The binder covers a broad face of a nucleotidyltransferase family protein from Cytophagales, where helices, strands and loops present hydrophobic patches interspersed with charged side chains. It is an 82-residue minibinder with a long, acidic N-terminal loop followed by two helices. All structures and outcomes here are computed, with binding judged from a modelled interface rather than measured.

Target sequence: MLELSGDGVLPPGRHRCQVDDFFNLFVKAFSTNAHRQRLFREWESYNDRLCARVGLTGLTQWIDGSFVTNKPFPNDIDFVTFIPHYLYEPFEDGLIEFYSTISLHDNGLDAYICPIYPAEHPSYQLTRQYRAAWQKRFKKNKDTSGEKGFLELIL

Starting binder: MDDFDFDDYDEDEYDGFTPSEKLTVELILLYLDFLKDIRKVLREAKERGGITSQSFYMIRIAIFKFIMEVQRNLYEFLKEEQ

Folding the sequences together gives this model.
């Protein structure tokens, strides 16, 4: 069962869930909150466009930030999508729109893309290092010196 | 798709990294902080209306090229360690 702790954040750890769990806990639970509904729709649109661009489904995504807390009006949804390395180089210029840092669209997303290598690939250590970095970033609890959790979805 | 599954992911794996591997993780974290700071500055500038479309386009392309170079150099660095 996916639940927030008493601090209003996810308990420490990586919490794999379904999109329905994500929606129920962070959108539906806020009832008529149009702001969270709008952010969720932008997130869905982003994922549809990304999966169409790379021609795959089943991509791993990690979601963090105030959207995955009990905060009523988070500024954005913070997330990283991991894509197979062999899709990254061919789509270099085509992926520019999926980096929120440089996107012209203010859609309320703080989105990143991270190339990954499979366990049998000589560069697998880079995948381990990227996910360690993203985990360290997403486990930080800005309000305390402790740690919090984040979500993992399979798109 | 099974080849890219995180099923073998150990959340404590960082503790077992070599000093070189930990340094790479710290460099990635600094790079991510840099991107976050740039996004904040660009968002504020857009809200104030102080950036021309041409300047924003040139900055956007420069940042994208920087992202690509960081990722390529980290790949080459780890390739040499293997």

Each round makes its swaps in the template, the best binder so far, and is compared with it. Swaps always name binder residues.

Round 1. What does R39K/F64Q, one swap in each helix, do?

Result: Predicted affinity is about unchanged. Lysine keeps the salt bridge to target D110 but loses the one to D76. Glutamine still lies against target I96 and Y99, and it hydrogen-bonds to T101, which may offset the loss of the ring. The starting binder remains the template.

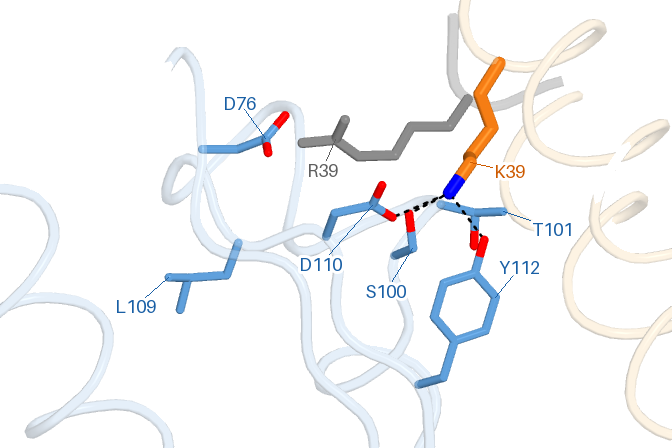
R39K beside target D76, S100, T101 and D110, with the old side chain gray, the new one orange and target residues blue. In every panel, a dashed line is a polar contact in that particular model; the text counts only contacts that most of the models share.

Round 2. What comes of E26K/R43L, both in helix 1?

Result: There is no real change in predicted affinity. Binder E26 only grazes target K136, and lysine finds no lasting partner. Position 43 exchanges a salt bridge with target D76 for hydrophobic contact with L104, possibly an even trade. Neither swap is kept.

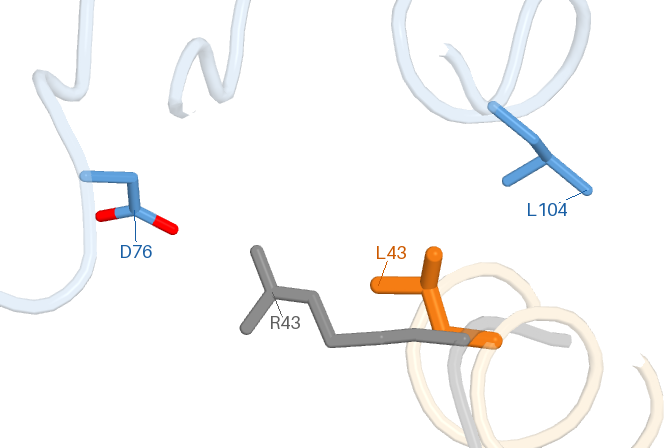
R43L with target D76 and L104.

Round 3. How does the binder fare with Y9D/F64A, removing rings from the loop and helix 2?

Result: Predicted affinity holds about level. Aspartate gives up the tyrosine's contacts with target R14, W62, R131 and Q135, though neighboring binder D10 gains a salt bridge to R131 that may compensate. Alanine still reaches target I96 and I102. The template stands.

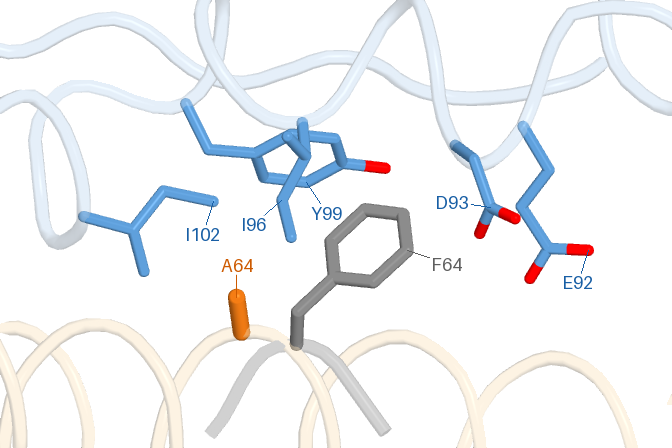
F64A with target E92, I96, Y99 and I102.

Round 4. What follows from E13Y in the loop and L32N in helix 1?

Result: Predicted affinity falls sharply. Tyrosine cannot replace the glutamate's salt bridges to target R128 and R131. Polar asparagine stays against target W134 but loses R137, and the binder shifts. Lost charge pairing or poorer hydrophobic packing could be responsible, and both swaps are discarded.

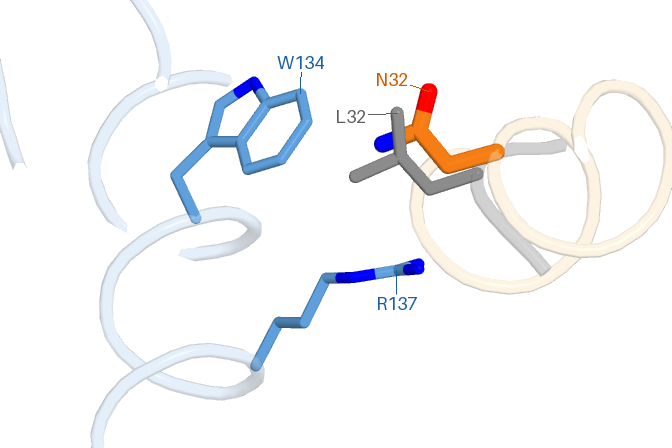
L32N with target W134 and R137.

Round 5. What happens with F64G/Q71M in helix 2?

Result: The swaps leave predicted affinity much as it was. Glycine hardly reaches target I96 and I102, while methionine leaves Y88 and P115 to lie against Y99. In this pose, the ring at binder position 64 appears dispensable. The template is unchanged.

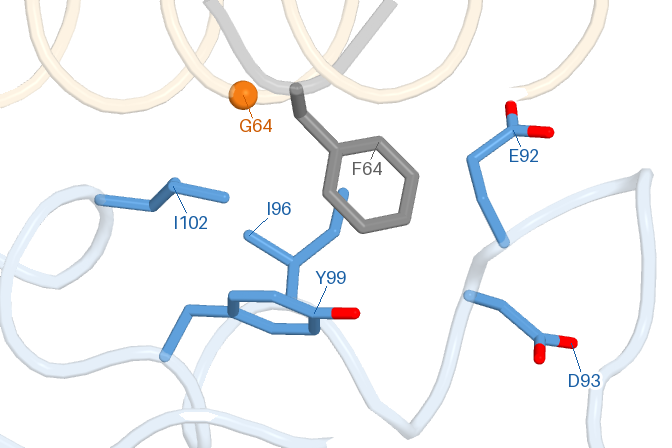
F64G with target I96, Y99 and I102.

Round 6. What is the effect of F6I in the loop with E21Q in helix 1?

Result: Predicted affinity scarcely moves. Isoleucine retains target T60, F82 and R131 while losing W62 and I116, so a smaller hydrophobic group seems adequate. Glutamine preserves the hydrogen bond to target Q125, which needs no charge. The pair is set aside.

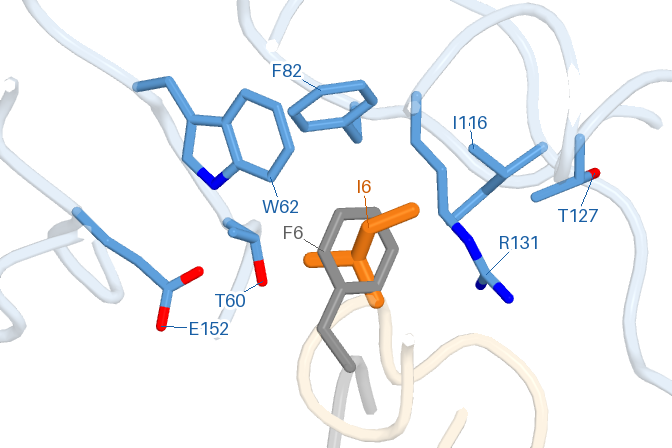
F6I with target T60, W62, F82, I116 and R131.

Round 7. How does F6M do alongside I28S in helix 1?

Result: Predicted affinity falls. Methionine keeps most of the phenylalanine's partners, but serine loses the isoleucine's packing against target Q129 and Y130, and the binder moves. Since isoleucine is tolerated at position 6, the small polar serine is the likelier cause, though it is not tested alone. The template stays.

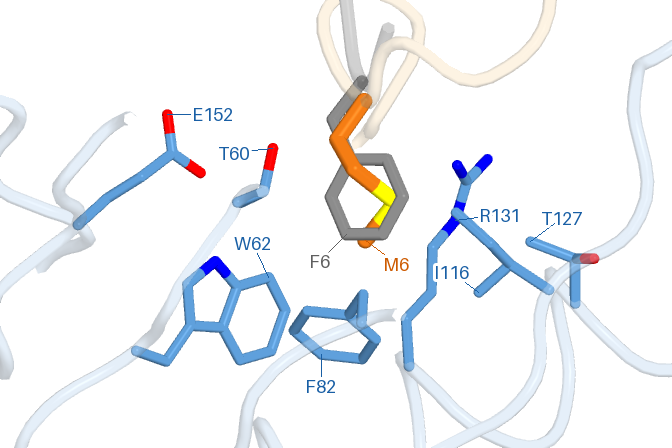
F6M with target T60, W62, F82 and R131.

Round 8. What about F6L with K36F in helix 1?

Result: Predicted affinity is essentially the same. Leucine, like isoleucine, rests on target T60, F82 and R131. Phenylalanine removes a positive charge beside target R137 and adds contact with Y112, yet the pair brings no net benefit and is not kept.

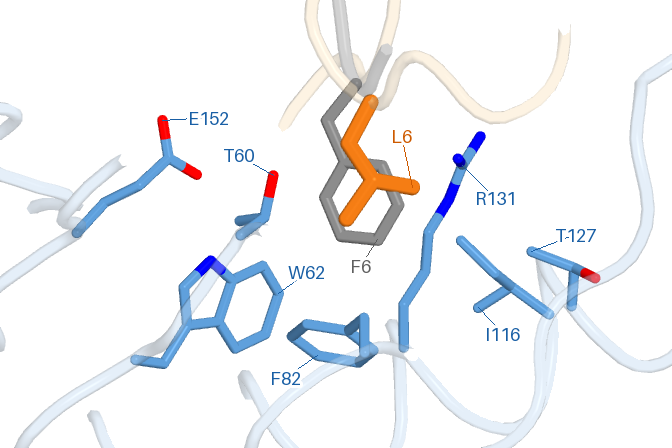
F6L with target T60, F82 and R131.

Round 9. Where does D7Q/R60T, in the loop and helix 2, lead?

Result: No clear difference emerges in predicted affinity. Glutamine touches target R16 without the aspartate's salt bridge. Threonine still contacts target I102 but loses the arginine's hydrogen bond to its backbone. Neither polar link seems essential here, and the template stands.

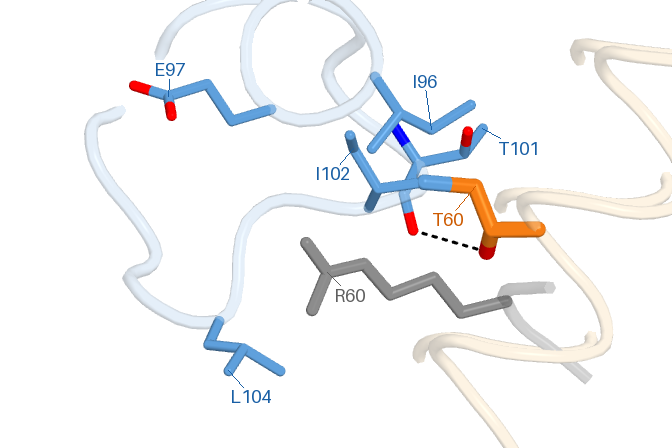
R60T with target I96, T101 and I102.

Round 10. What do the larger side chains of Y14W/Q71Y do in the loop and helix 2?

Result: They lower predicted affinity. Tryptophan keeps target K136 but loses A132. Tyrosine at 71 adds contact with target Y130 while giving up the hydrogen bond to Y88. Either ring may fit less well than the residue it replaces, and both are dropped.

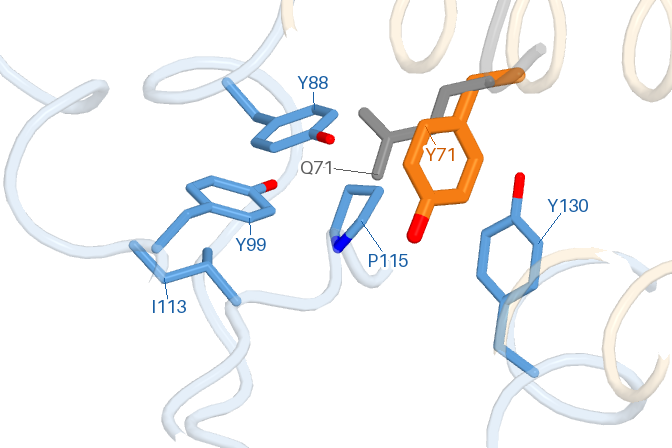
Q71Y with target Y88, P115 and Y130.

Round 11. How does D3T/F4L, near the N-terminus, turn out?

Result: Predicted affinity stays about even. Position 3 has little contact before or after. Leucine covers less than phenylalanine did but keeps target P84 and I116, and its backbone hydrogen-bonds to T60, which may be enough. The template is unchanged.

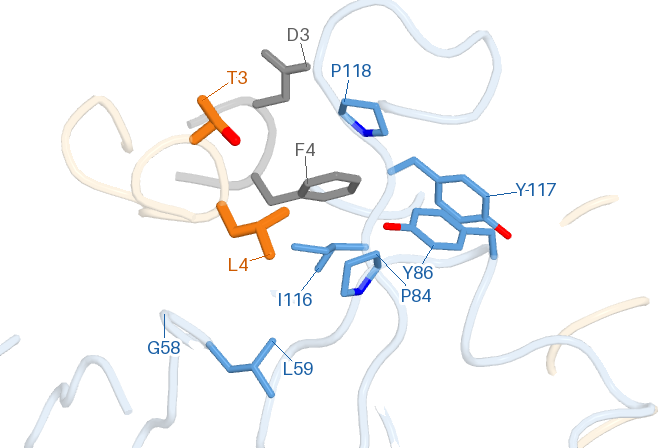
F4L/D3T with target P84, Y86, I116, Y117 and P118.

Round 12. What does E21S/R43L do in helix 1?

Result: Predicted affinity rises. Binder E21 loses its hydrogen bonds to target Q125 and Q129, R43 loses its salt bridge to D76, and neither replacement makes steady contact. The binder settles into a new pose, with the backbone of its G16 bonding to target Q129. The local contacts do not explain the gain, and R43L brought none when paired with E26K. E21S/R43L becomes the template.

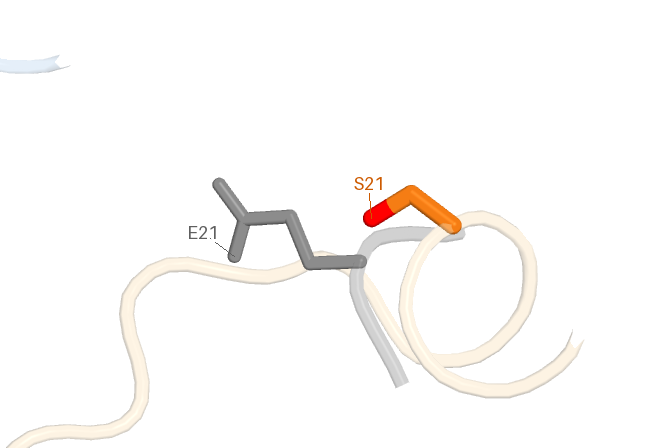
E21S, with the old binder laid onto the new pose and no target residue near enough to draw.

Round 13. What follows from D3H in the loop and L29M in helix 1?

Result: A steep fall in predicted affinity. Histidine makes a backbone hydrogen bond to target A119, and the longer methionine reaches beyond A133 to W134 and R137. However, the binder shifts, losing the bond from its G16 to target Q129 and the bridge from its D33 to K140. That disturbance may outweigh the new contacts, and the pair is rejected.

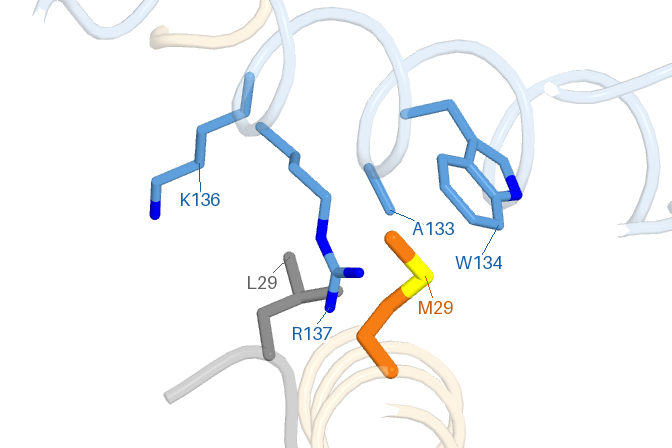
L29M with target A133, W134 and R137.

Round 14. How does the loop respond to F6Y/E11P?

Result: Predicted affinity is little changed. In this template binder F6 touches only target R131, and tyrosine merely brushes I116. Proline settles against target R131, A132 and Q135, where glutamate was loosely placed, perhaps balancing the loss. Neither swap is carried forward.

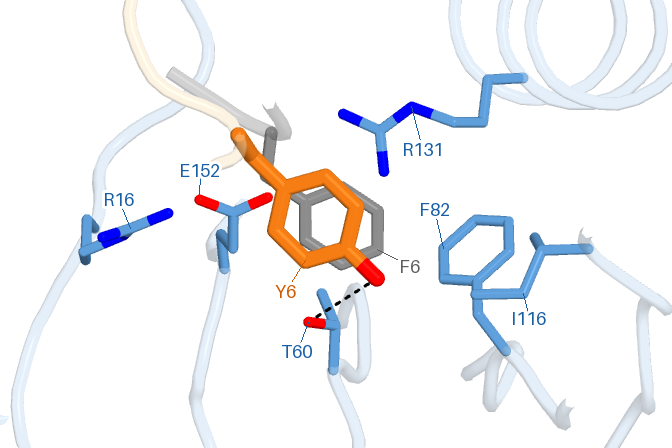
F6Y with target F82, I116 and R131.

Round 15. What comes of Y14Q in the loop with K79Y in helix 2?

Result: Predicted affinity falls a long way, and no reliable pose emerges. In the template, binder Y14 hydrogen-bonds to target Q125 and lies against R128, Q129 and A132, while K79 pairs with target E89. Removing either the ring or the charge could loosen the complex. The template stays.

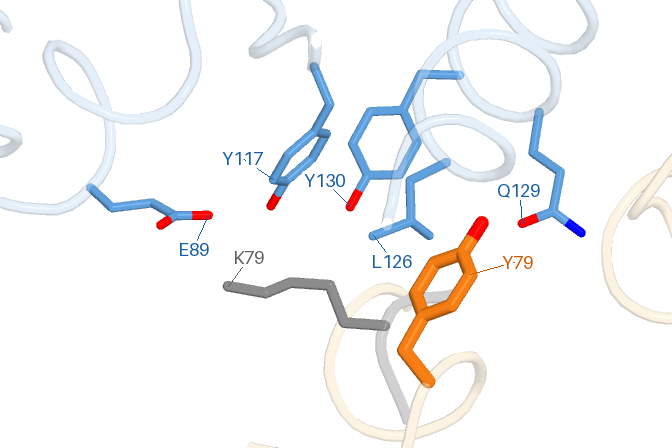
K79Y laid onto the template's pose, with target E89, L126 and Y130.

Round 16. What happens when Y14R accompanies Q71Y?

Result: Predicted affinity drops sharply. Arginine keeps target A132 but sits near K136, where like charges probably repel. As the binder shifts, position 71 trades target S100 and Y112 for Y88, P115 and Y130. Every swap of Y14 has accompanied a fall, though always with a second change. Both swaps are discarded.

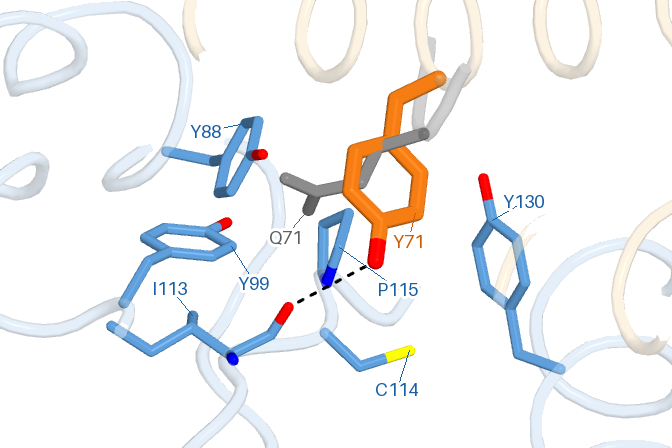
Q71Y with target Y88, P115 and Y130, the old binder laid onto the new pose.

Round 17. What is the outcome of F6D/Q71W, in the loop and helix 2?

Result: Predicted affinity falls. Aspartate loses the phenylalanine's contact with target R131, and tryptophan loses the glutamine's hydrogen bond to S100 and contact with Y112. Neither finds a steady partner in the shifted pose. Charge may be unsuitable at 6, or bulk at 71. The template stands.

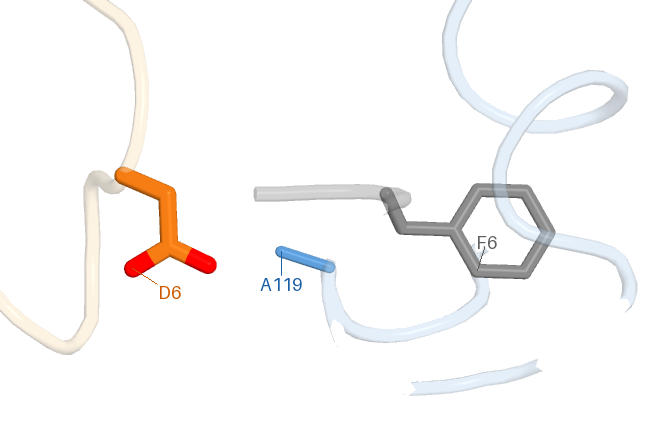
F6D with target A119, the old binder laid onto the new pose.

Round 18. What does Y9D/F64A, the pair from round 3, do in the present template?

Result: This time predicted affinity falls steeply, leaving no trustworthy pose. In this template binder Y9 rests on target R131, and F64 against S100, T101, I102 and H105. The new arrangement apparently depends on one or both rings, so tolerance in one pose need not transfer to another. The pair is dropped.

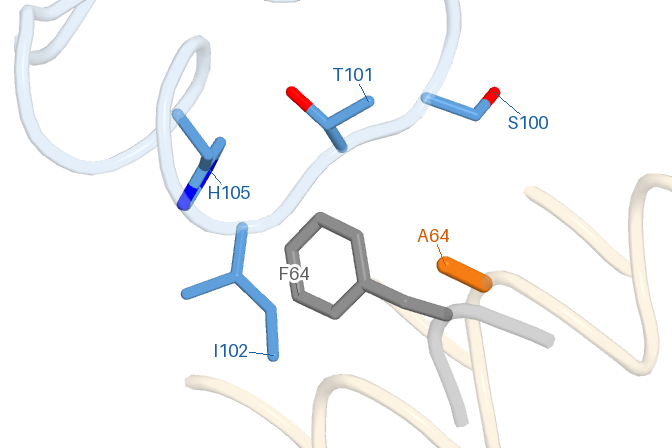
F64A laid onto the template's pose, with target S100, T101, I102 and H105.

Round 19. How does F4Y/D5G, near the N-terminus, fare?

Result: Predicted affinity rises. Neither original residue has steady contact in the template, but tyrosine lies against target P84, I116, Y117 and P118, and its backbone hydrogen-bonds to R131. Glycine only grazes the target, though its flexibility may help the loop settle, since binder F6 regains target W62 and Y9 regains R14 and Q135. The swaps cannot be credited separately, and both are kept.

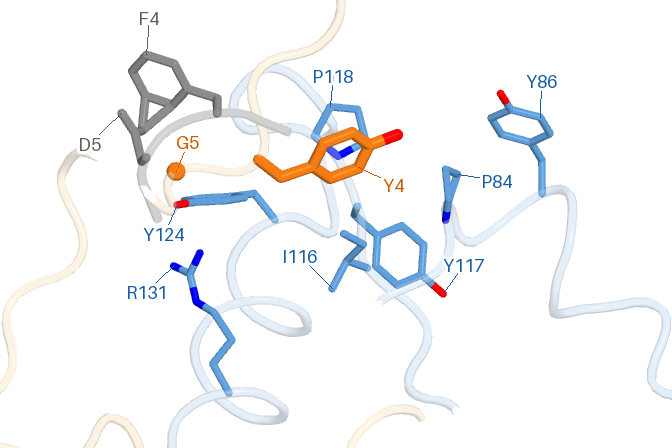
F4Y/D5G with target P84, I116, Y117, P118 and R131.

The best design carries F4Y/D5G/E21S/R43L. Its predicted affinity is far above that of the start, and its interface is modelled with confidence.

Final binder: MDDYGFDDYDEDEYDGFTPSSKLTVELILLYLDFLKDIRKVLLEAKERGGITSQSFYMIRIAIFKFIMEVQRNLYEFLKEEQ

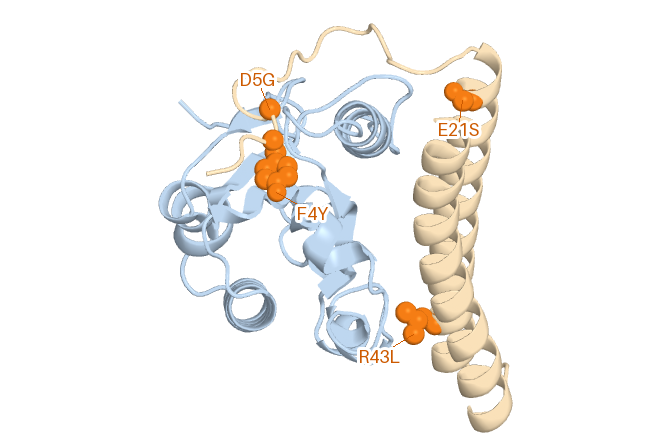
The final complex, with the target pale blue, the binder pale orange and side chains that differ from the start as orange spheres.

For this target, the predictions favor a loop anchored by rings: binder Y4 on target P84 and I116 to P118, a hydrophobic residue at 6 beside W62 and F82, and Y9 against R14 and Q135. Along helix 1, they favor leucines at 29 and 32 by target R137, with complementary charges nearby: binder E26 to target K136, D33 to R137 and K142, and K36 and R39 to D110. On helix 2, binder R60 pairs with target D106, F64 covers I102 and H105, Q71 bonds to S100, and Y75 lies against Y88, P115 and Y130. Several of these positions, including 33 and 75, were never varied.

With the caution that all swaps came in pairs, the predictions argue against replacing binder Y14, putting small polar residues at 28 or 32, placing a large ring at 71, or removing the rings at both 9 and 64 in the later pose. They favor changes that preserve the seating of the whole binder over those that add local contacts while displacing it.